# Fitting a nanobody to a saposin domain

An aspartate near the end of a helix marks the edge of a hydrophobic patch on our target, a saposin B-type domain-containing protein from Diabrotica.

Target sequence: MGLTVFAKRTTEPEPTDEPEPEPEFDCDNCIIFTTVFKDLVEDGIPLDEIERKADTLCAVLPDYSIEYCEHNLLPKVDIIYDQLQDHTPEEVCENLELC

Starting nanobody: EVQLVESGGGLVQPGGSLRLSCAASGFSIYGASVIHWVRRAPGKGEELVARIFPLIGTTYYADSVKGRFTISADISKNTAYLQMNSLRVEDTAVYYCARGHFIFAEDGDIGGVTHWGQGTLVTVSS

The two are predicted to dock like this:
Amino acid sequence: MGLTVFAKRTTEPEPTDEPEPEPEFDCDNCIIFTTVFKDLVEDGIPLDEIERKADTLCAVLPDYSIEYCEHNLLPKVDIIYDQLQDHTPEEVCENLELC
Amino acid sequence: EVQLVESGGGLVQPGGSLRLSCAASGFSIYGASVIHWVRRAPGKGEELVARIFPLIGTTYYADSVKGRFTISADISKNTAYLQMNSLRVEDTAVYYCARGHFIFAEDGDIGGVTHWGQGTLVTVSS
């Protein structure tokens, strides 16, 4: 019934039957990221300025998804910038295989 | 093109309430935009009163208005609101709606504003 959690280090436990939540960068998080990005692109903010502020792009996302964003989307900011010139956030997220 | 149109200002007695509206066109408030309410009292500079980032719902309020003012957004009407309660004489000012981008917004700072409305006058007087 109640869960007892200790702060000591533990190696892992594996629930065998419970479906695990997927790693937390889903389609909705991608849409939030690319929607914010698209608005900057449409207002003519240049890529180099977006790159200087790239960490703030991920800050709009829930805390659990920020590490994925920083490691997987920020390295692709130039590609995403180019796609957003003529694609919707949804289309870009489909191309990234997150939708 | 991009426009912000304020309404709802007027004359009100101390302790009264007003609701300001900021109707946006030419862009969606549900994106990278933050919406500010900024006021200019006679003979004074600009003060950031409140800001909302409608995409995720976060808000900022100046200390002078906390607990009395509430900023909100209605995505279906592409409109932001400032509910002003318990109004005081020192709230007398022209109130402007302003658009910026969240990556340039900092608490207490008006930097990064890209577009301004024309303002609506609020007068709090007996």

All structures and outcomes here come from computation, not experiment. Numbering is sequential along each chain, without an antibody scheme.

That aspartate is target Asp43, which starts out salt-bridged to binder Arg99 and hydrogen-bonded to binder His101. Beside it, target Val36, Leu40, Ile45, Leu57 and Val60 face the nanobody's CDR loops. Each mutant is built on, and compared with, the best design so far: the working design.

## A32V + I103V

Does this pair bind tighter, looser or the same? Looser, by prediction. Binder Ala32 in CDR1 rests against target Val36, Asp39 and Leu40, while Ile103 in CDR3 meets target Leu40, Lys53 and Thr56. The mutant has no reliable pose; crowding at 32 or lost reach at 103 could be responsible.

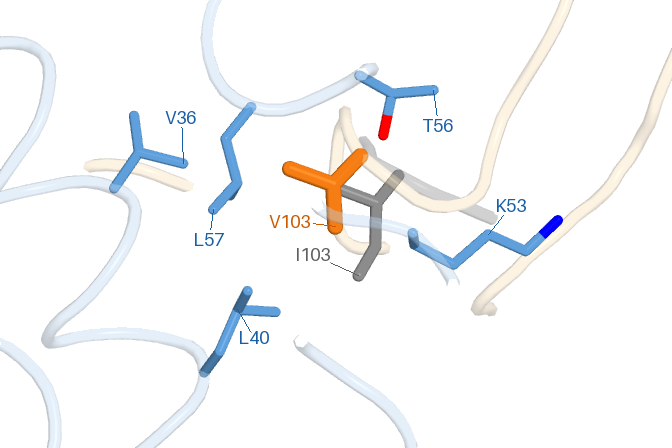
I103V near target Leu40, Lys53 and Thr56, with the old side chain gray, the new orange and target residues blue. Each close-up shows one of several predicted models, with close polar atoms joined by dashes; the text goes by what most predictions agree on, which may be fewer bonds.

## A32L + F104R

What should we expect here? Probably diminished binding. Binder Phe104 in CDR3 lies against target Ile45, Glu49 and Lys53. Arginine might pair with the glutamate, but no convincing complex emerges. Either losing the ring or enlarging binder Ala32 may explain that.

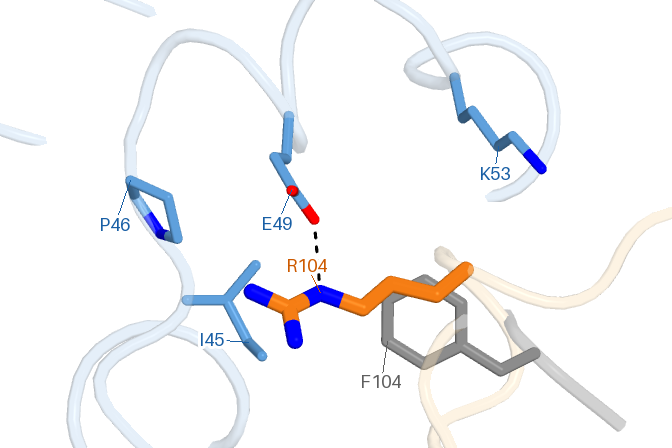
F104R near target Ile45, Glu49 and Lys53.

## I56T + H101Y

Are these mutations harmful or helpful to the complex? Helpful, as modelled, and both enter the working design. Binder Tyr101 keeps histidine's contact with target Leu40 and hydrogen bond to Asp43, and its larger ring also reaches Ile45. Binder position 56, in CDR2, only grazes target Val60 either way. The added packing is suggestive, but neither mutation is isolated.

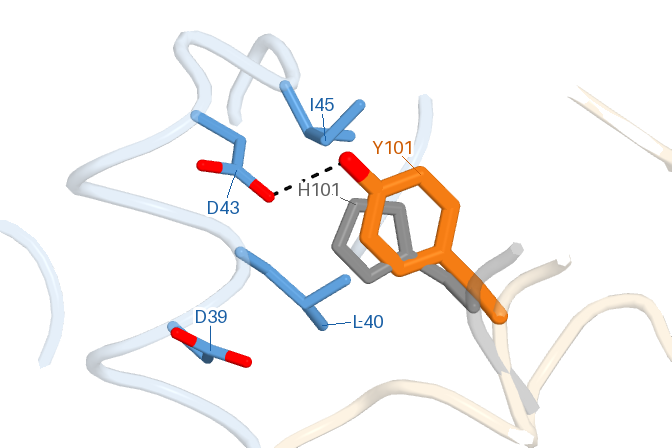
H101Y near target Leu40, Asp43 and Ile45.

## G31N + A32K

Suppose we swap these in: is that an upgrade? No, a large predicted downgrade. Binder Gly31 skims target Thr35, Val36 and Asp39, and the backbone of binder Ala32 hydrogen-bonds to Asp39. The mutant's placement is uncertain. Lysine complements aspartate in charge, but this close approach may leave it no room.

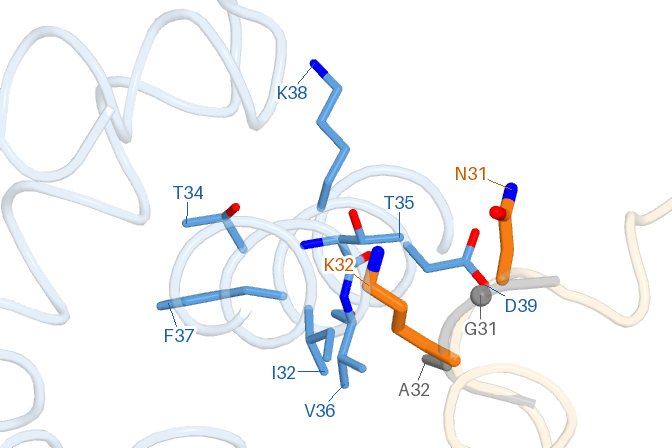
G31N + A32K overlaid on the earlier pose, near target Thr35, Val36 and Asp39.

## A32H + F102Y

With these introduced, is binding predicted to drop? Yes, sharply. Histidine puts a ring in binder Ala32's small space, and tyrosine adds a hydroxyl to CDR3's Phe102, which touches nonpolar target Val60. Either could be costly, and there is no dependable pose to distinguish them.

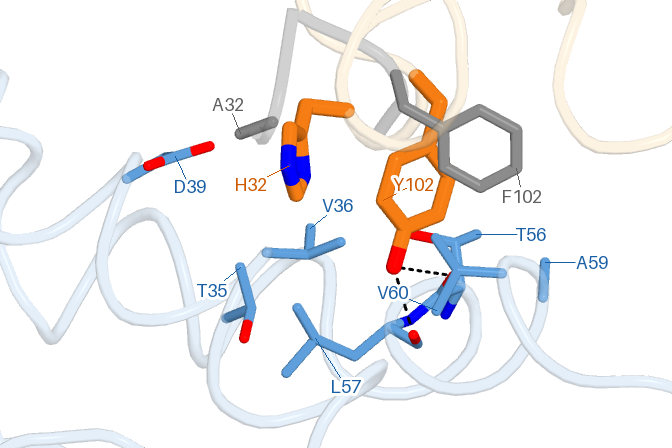
A32H + F102Y near target Val36, Asp39, Leu57 and Val60.

## F53I + L55D

Should you prioritize making this mutant? No, predicted binding falls. In CDR2, Phe53 leans on target Val60, and Leu55 brushes target Ile32, Thr35 and Val36. The mutant finds no clear seat, perhaps because it loses a ring and brings a charge to a greasy surface.

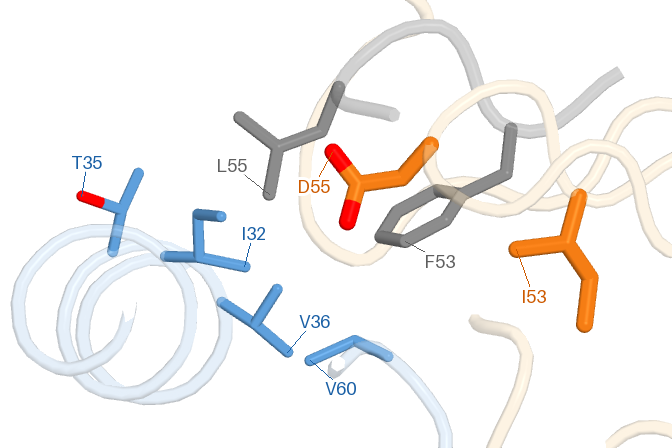
F53I + L55D near target Ile32, Val36 and Val60.

## L55F + G112P

What is your verdict: tighter, looser or unchanged? Tighter, as computed, and both mutations carry forward. Binder Phe55 covers target Ile32, Val36 and Val60, plausibly filling space that leucine left open. Position 112 in CDR3 has no lasting contact before or after, though proline could contribute through loop shape.

Elsewhere, binder Phe102 gains target Val36 and Leu57, while binder Ala32 and Ile103 lose target Val36 and Thr56, respectively.

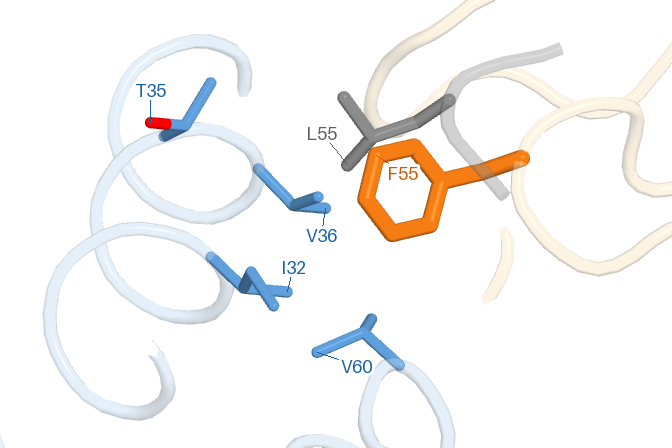
L55F near target Ile32, Val36 and Val60.

## T56Y

What is the expected outcome of T56Y? Probably much weaker binding. Binder Thr56 now sits against target Val60, and tyrosine does too, so the contacts do not explain the loss. A bulky ring may simply suit this part of CDR2 poorly.

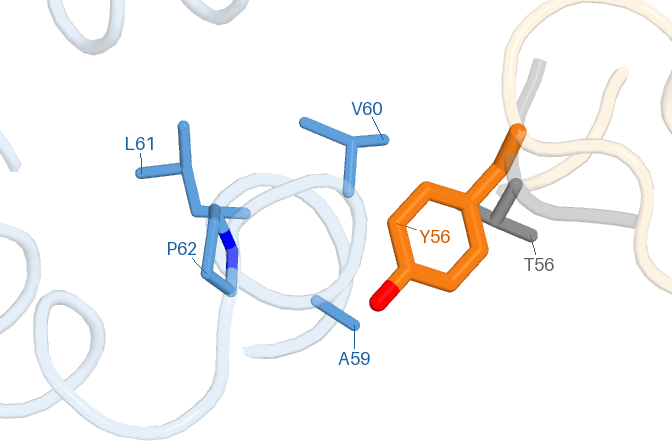
T56Y near target Ala59, Val60 and Pro62.

## I103Y

Does I103Y help or harm the complex? It is predicted to do considerable harm. Binder Ile103 nestles against target Leu40 and Lys53, and tyrosine yields no trustworthy pose. A space between helices that accepts a compact aliphatic group may not accommodate a long, rigid ring.

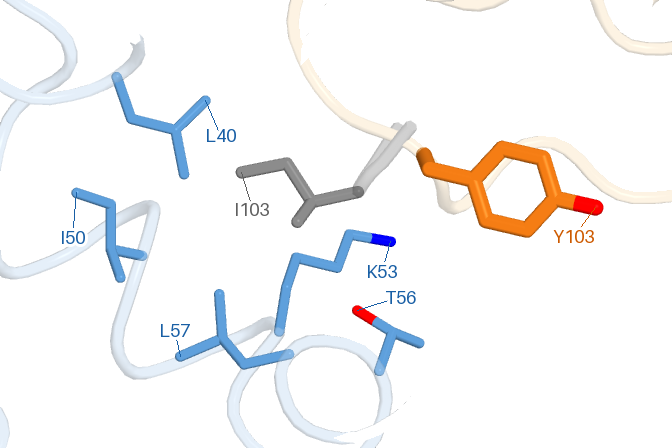
I103Y overlaid on the earlier pose, near target Leu40, Ile50 and Lys53.

## F55L

Would returning to leucine be an upgrade? No, a steep downgrade in modelled binding. Binder Leu55 keeps target Val60 but gives up packing against Ile32 and Val36, although binder Ala32 regains Val36. Because binder Pro112 stays in place, this reversal shows that Phe55 matters in its own right.

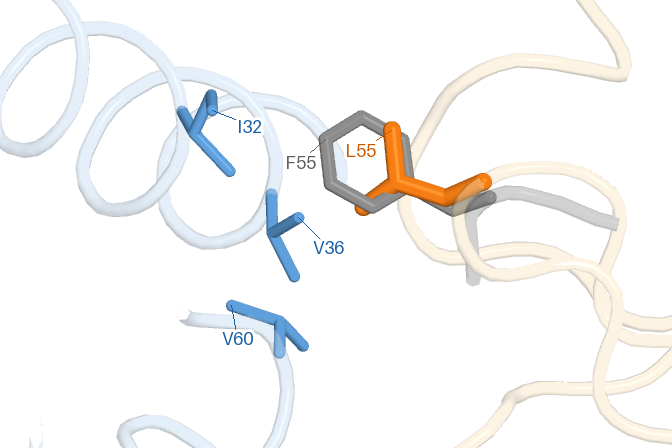
F55L near target Ile32, Val36 and Val60.

## F104K

Assume F104K is introduced: does predicted binding drop? Yes, a long way. Binder Phe104 lies across target Ile45 and Lys53, whereas the lysine mutant cannot be placed with confidence. It probably misses the flat packing surface, and its charge may repel target Lys53.

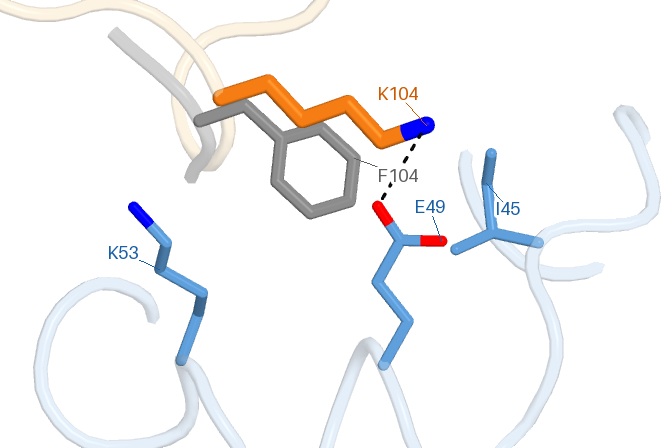
F104K near target Ile45, Glu49 and Lys53.

## F55N + T56M

Does this pair deserve priority? No, binding is expected to fall. Binder Met56 adds target Ala59 to its Val60 contact, but binder Asn55 loses target Ile32 and only skims Val36 and Val60. Methionine's extra reach apparently cannot compensate for replacing an aromatic ring with a small polar amide.

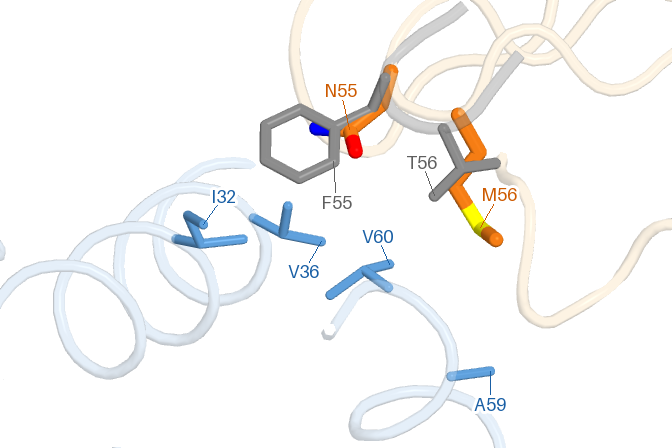
F55N + T56M near target Ile32, Val36, Ala59 and Val60.

## T56I + Y101H

Is binding tighter, looser or the same with these starting residues restored? Far looser, by prediction. Binder Thr56 touches target Val60, and binder Tyr101 spans target Leu40, Asp43 and Ile45. Reverting both leaves the pose uncertain, which supports the pair without separating their contributions.

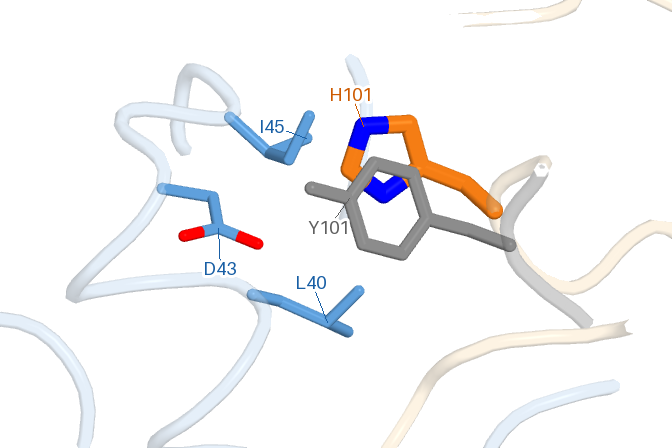
Y101H overlaid on the earlier pose, near target Leu40, Asp43 and Ile45.

## F104E

What would you expect from F104E? Probably greatly diminished binding. Glutamate could in principle pair with target Lys53, but it replaces the ring covering that residue and Ile45, and no reliable pose results. Since both charges fare badly at binder position 104, lost hydrophobic packing is the likelier common cause.

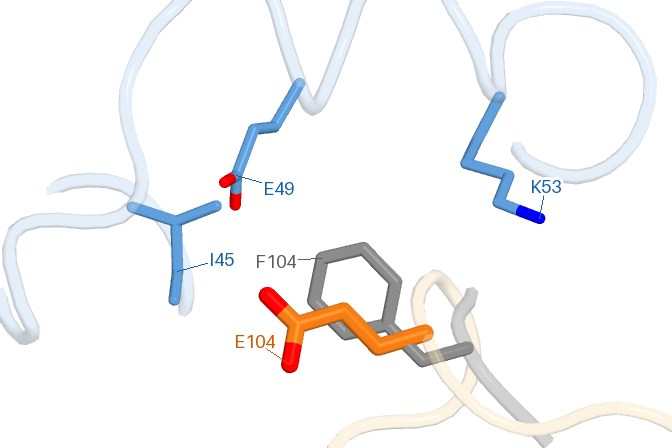
F104E overlaid on the earlier pose, near target Ile45, Glu49 and Lys53.

## I103E

Is I103E harmful or helpful? Very harmful, as computed, with no settled binding mode. Binder Ile103 touches target Lys53, but also Leu40. Burying a carboxylate beside that leucine probably costs more in lost hydration than a salt bridge could repay.

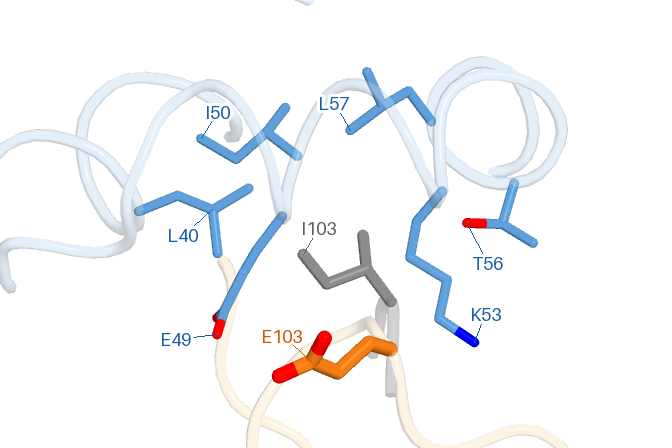
I103E overlaid on the earlier pose, near target Leu40, Lys53 and Leu57.

## I103P + E106T

Suppose both go into CDR3: is that a step up? No, a predicted step down. Binder Pro103 keeps target Leu40 and Lys53 and adds Thr56 and Leu57, while binder position 106 shifts its glancing contact from target Lys53 to Thr56. Binder Phe102 trades target Val36 for Ala59, and binder Phe104 gains target Glu49.

These contacts do not account for the decline. Proline may strain the loop, or the lost negative charge may matter.

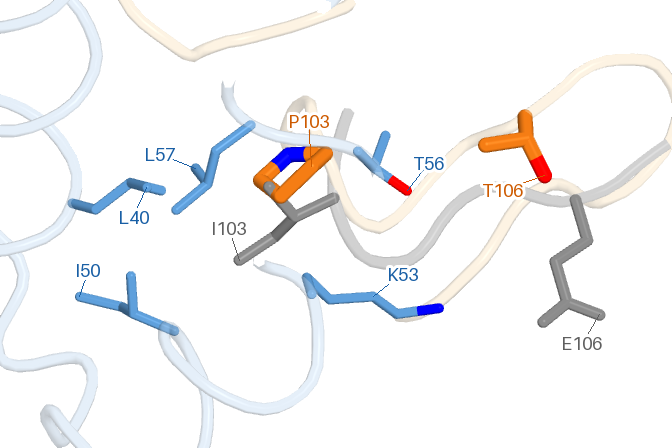
I103P + E106T near target Leu40, Lys53, Thr56 and Leu57.

## G31N + Y101V

If we make these mutations, is binding predicted to fall? Yes, it is. Where glycine hardly reached the target, binder Asn31 hydrogen-bonds to the backbone of target Thr35 and Val36 and rests against Thr35 and Asp39. Binder Val101, however, keeps only target Ile45, losing Leu40 and the hydrogen bond to Asp43. That loss plausibly outweighs the new bonds.

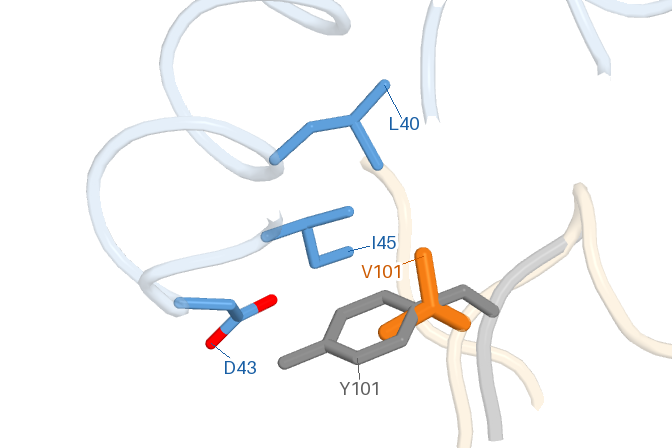
Y101V near target Leu40, Asp43 and Ile45.

## G108P

Should G108P be high on your list to make? Yes, predicted binding rises, and it joins the working design. Neither residue at this CDR3 position holds a steady target contact, yet binder Phe104 gains target Glu49. Proline restricts the backbone far more than glycine, so it may steady the loop in a useful shape.

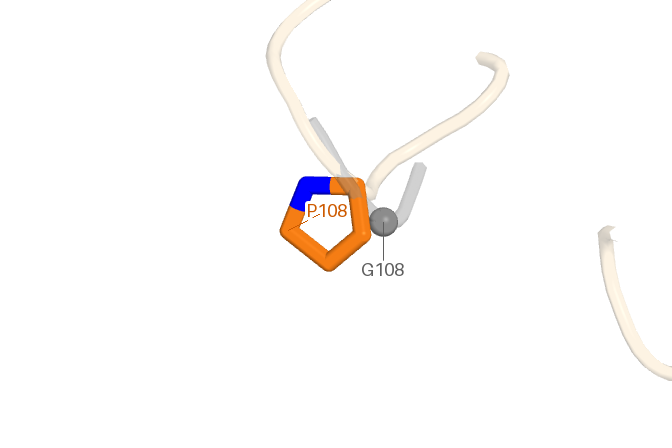
G108P, with no target residue close enough to draw.

## A32N + Y101H

What is the verdict on this pair: tighter, looser or level? Much looser, as modelled, and the pose becomes doubtful. Asparagine enlarges binder Ala32 where it meets target Asp39 and Leu40, while histidine at binder position 101 earlier fell short of target Ile45. Both may contribute.

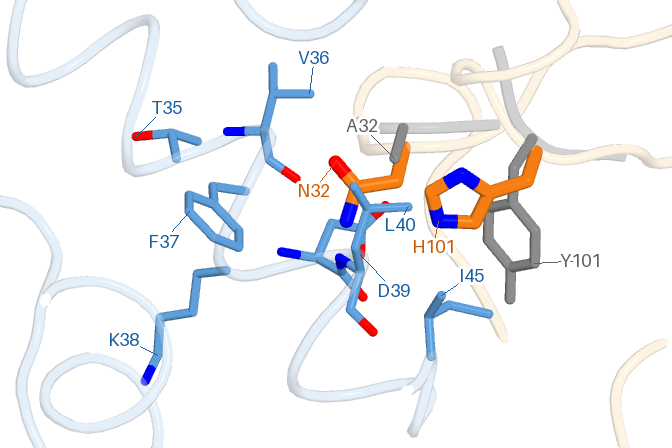
A32N + Y101H overlaid on the earlier pose, near target Asp39, Leu40 and Ile45.

## I56T + H101Y + L55F + G112P + G108P

Together these mutations give the best design overall, predicted to bind far better than the start, with a confidently modelled interface.

Final sequence: EVQLVESGGGLVQPGGSLRLSCAASGFSIYGASVIHWVRRAPGKGEELVARIFPFTGTTYYADSVKGRFTISADISKNTAYLQMNSLRVEDTAVYYCARGYFIFAEDPDIGPVTHWGQGTLVTVSS

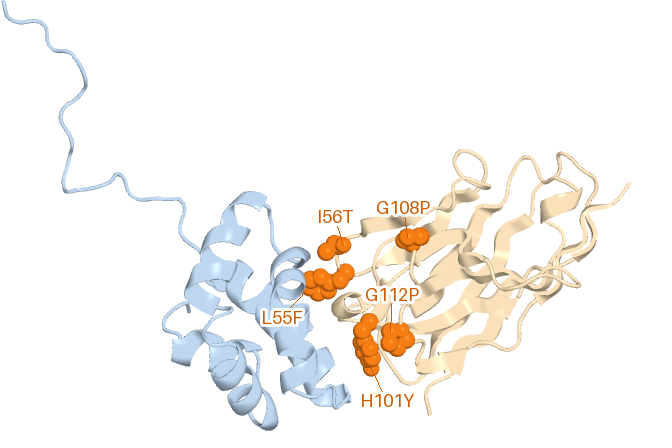
The whole final complex, with the target pale blue, the binder pale orange and side chains that differ from the start as orange spheres.

## What this target wants from a binder

The predictions favor hydrophobic coverage of the helices, with polar bonds at the rim. In CDR3, that means Phe102 on target Val36, Leu57 and Val60; aliphatic Ile103 among target Leu40, Ile50, Lys53 and Leu57; and aromatic Phe104 over target Ile45, Glu49 and Lys53. Binder Tyr101 combines ring packing with a hydrogen bond to target Asp43, while binder Arg99 and Glu106 form salt bridges to target Asp43 and Lys53, respectively.

In CDR2, they favor aromatic Phe55 on target Ile32 and Val36, with Phe53 and a modest Thr56 against target Val60. In CDR1, small Ala32 appears to suit the backbone bond to target Asp39, although every replacement came with another mutation. Away from the contact surface, they favor proline at binder position 108.

The predictions argue against charge at binder positions 103 and 104, tyrosine at 56 or 103, and smaller or polar residues at 55. Even beside this target's charged residues, they favor keeping a well-fitted hydrophobic side chain over trading it for a possible salt bridge.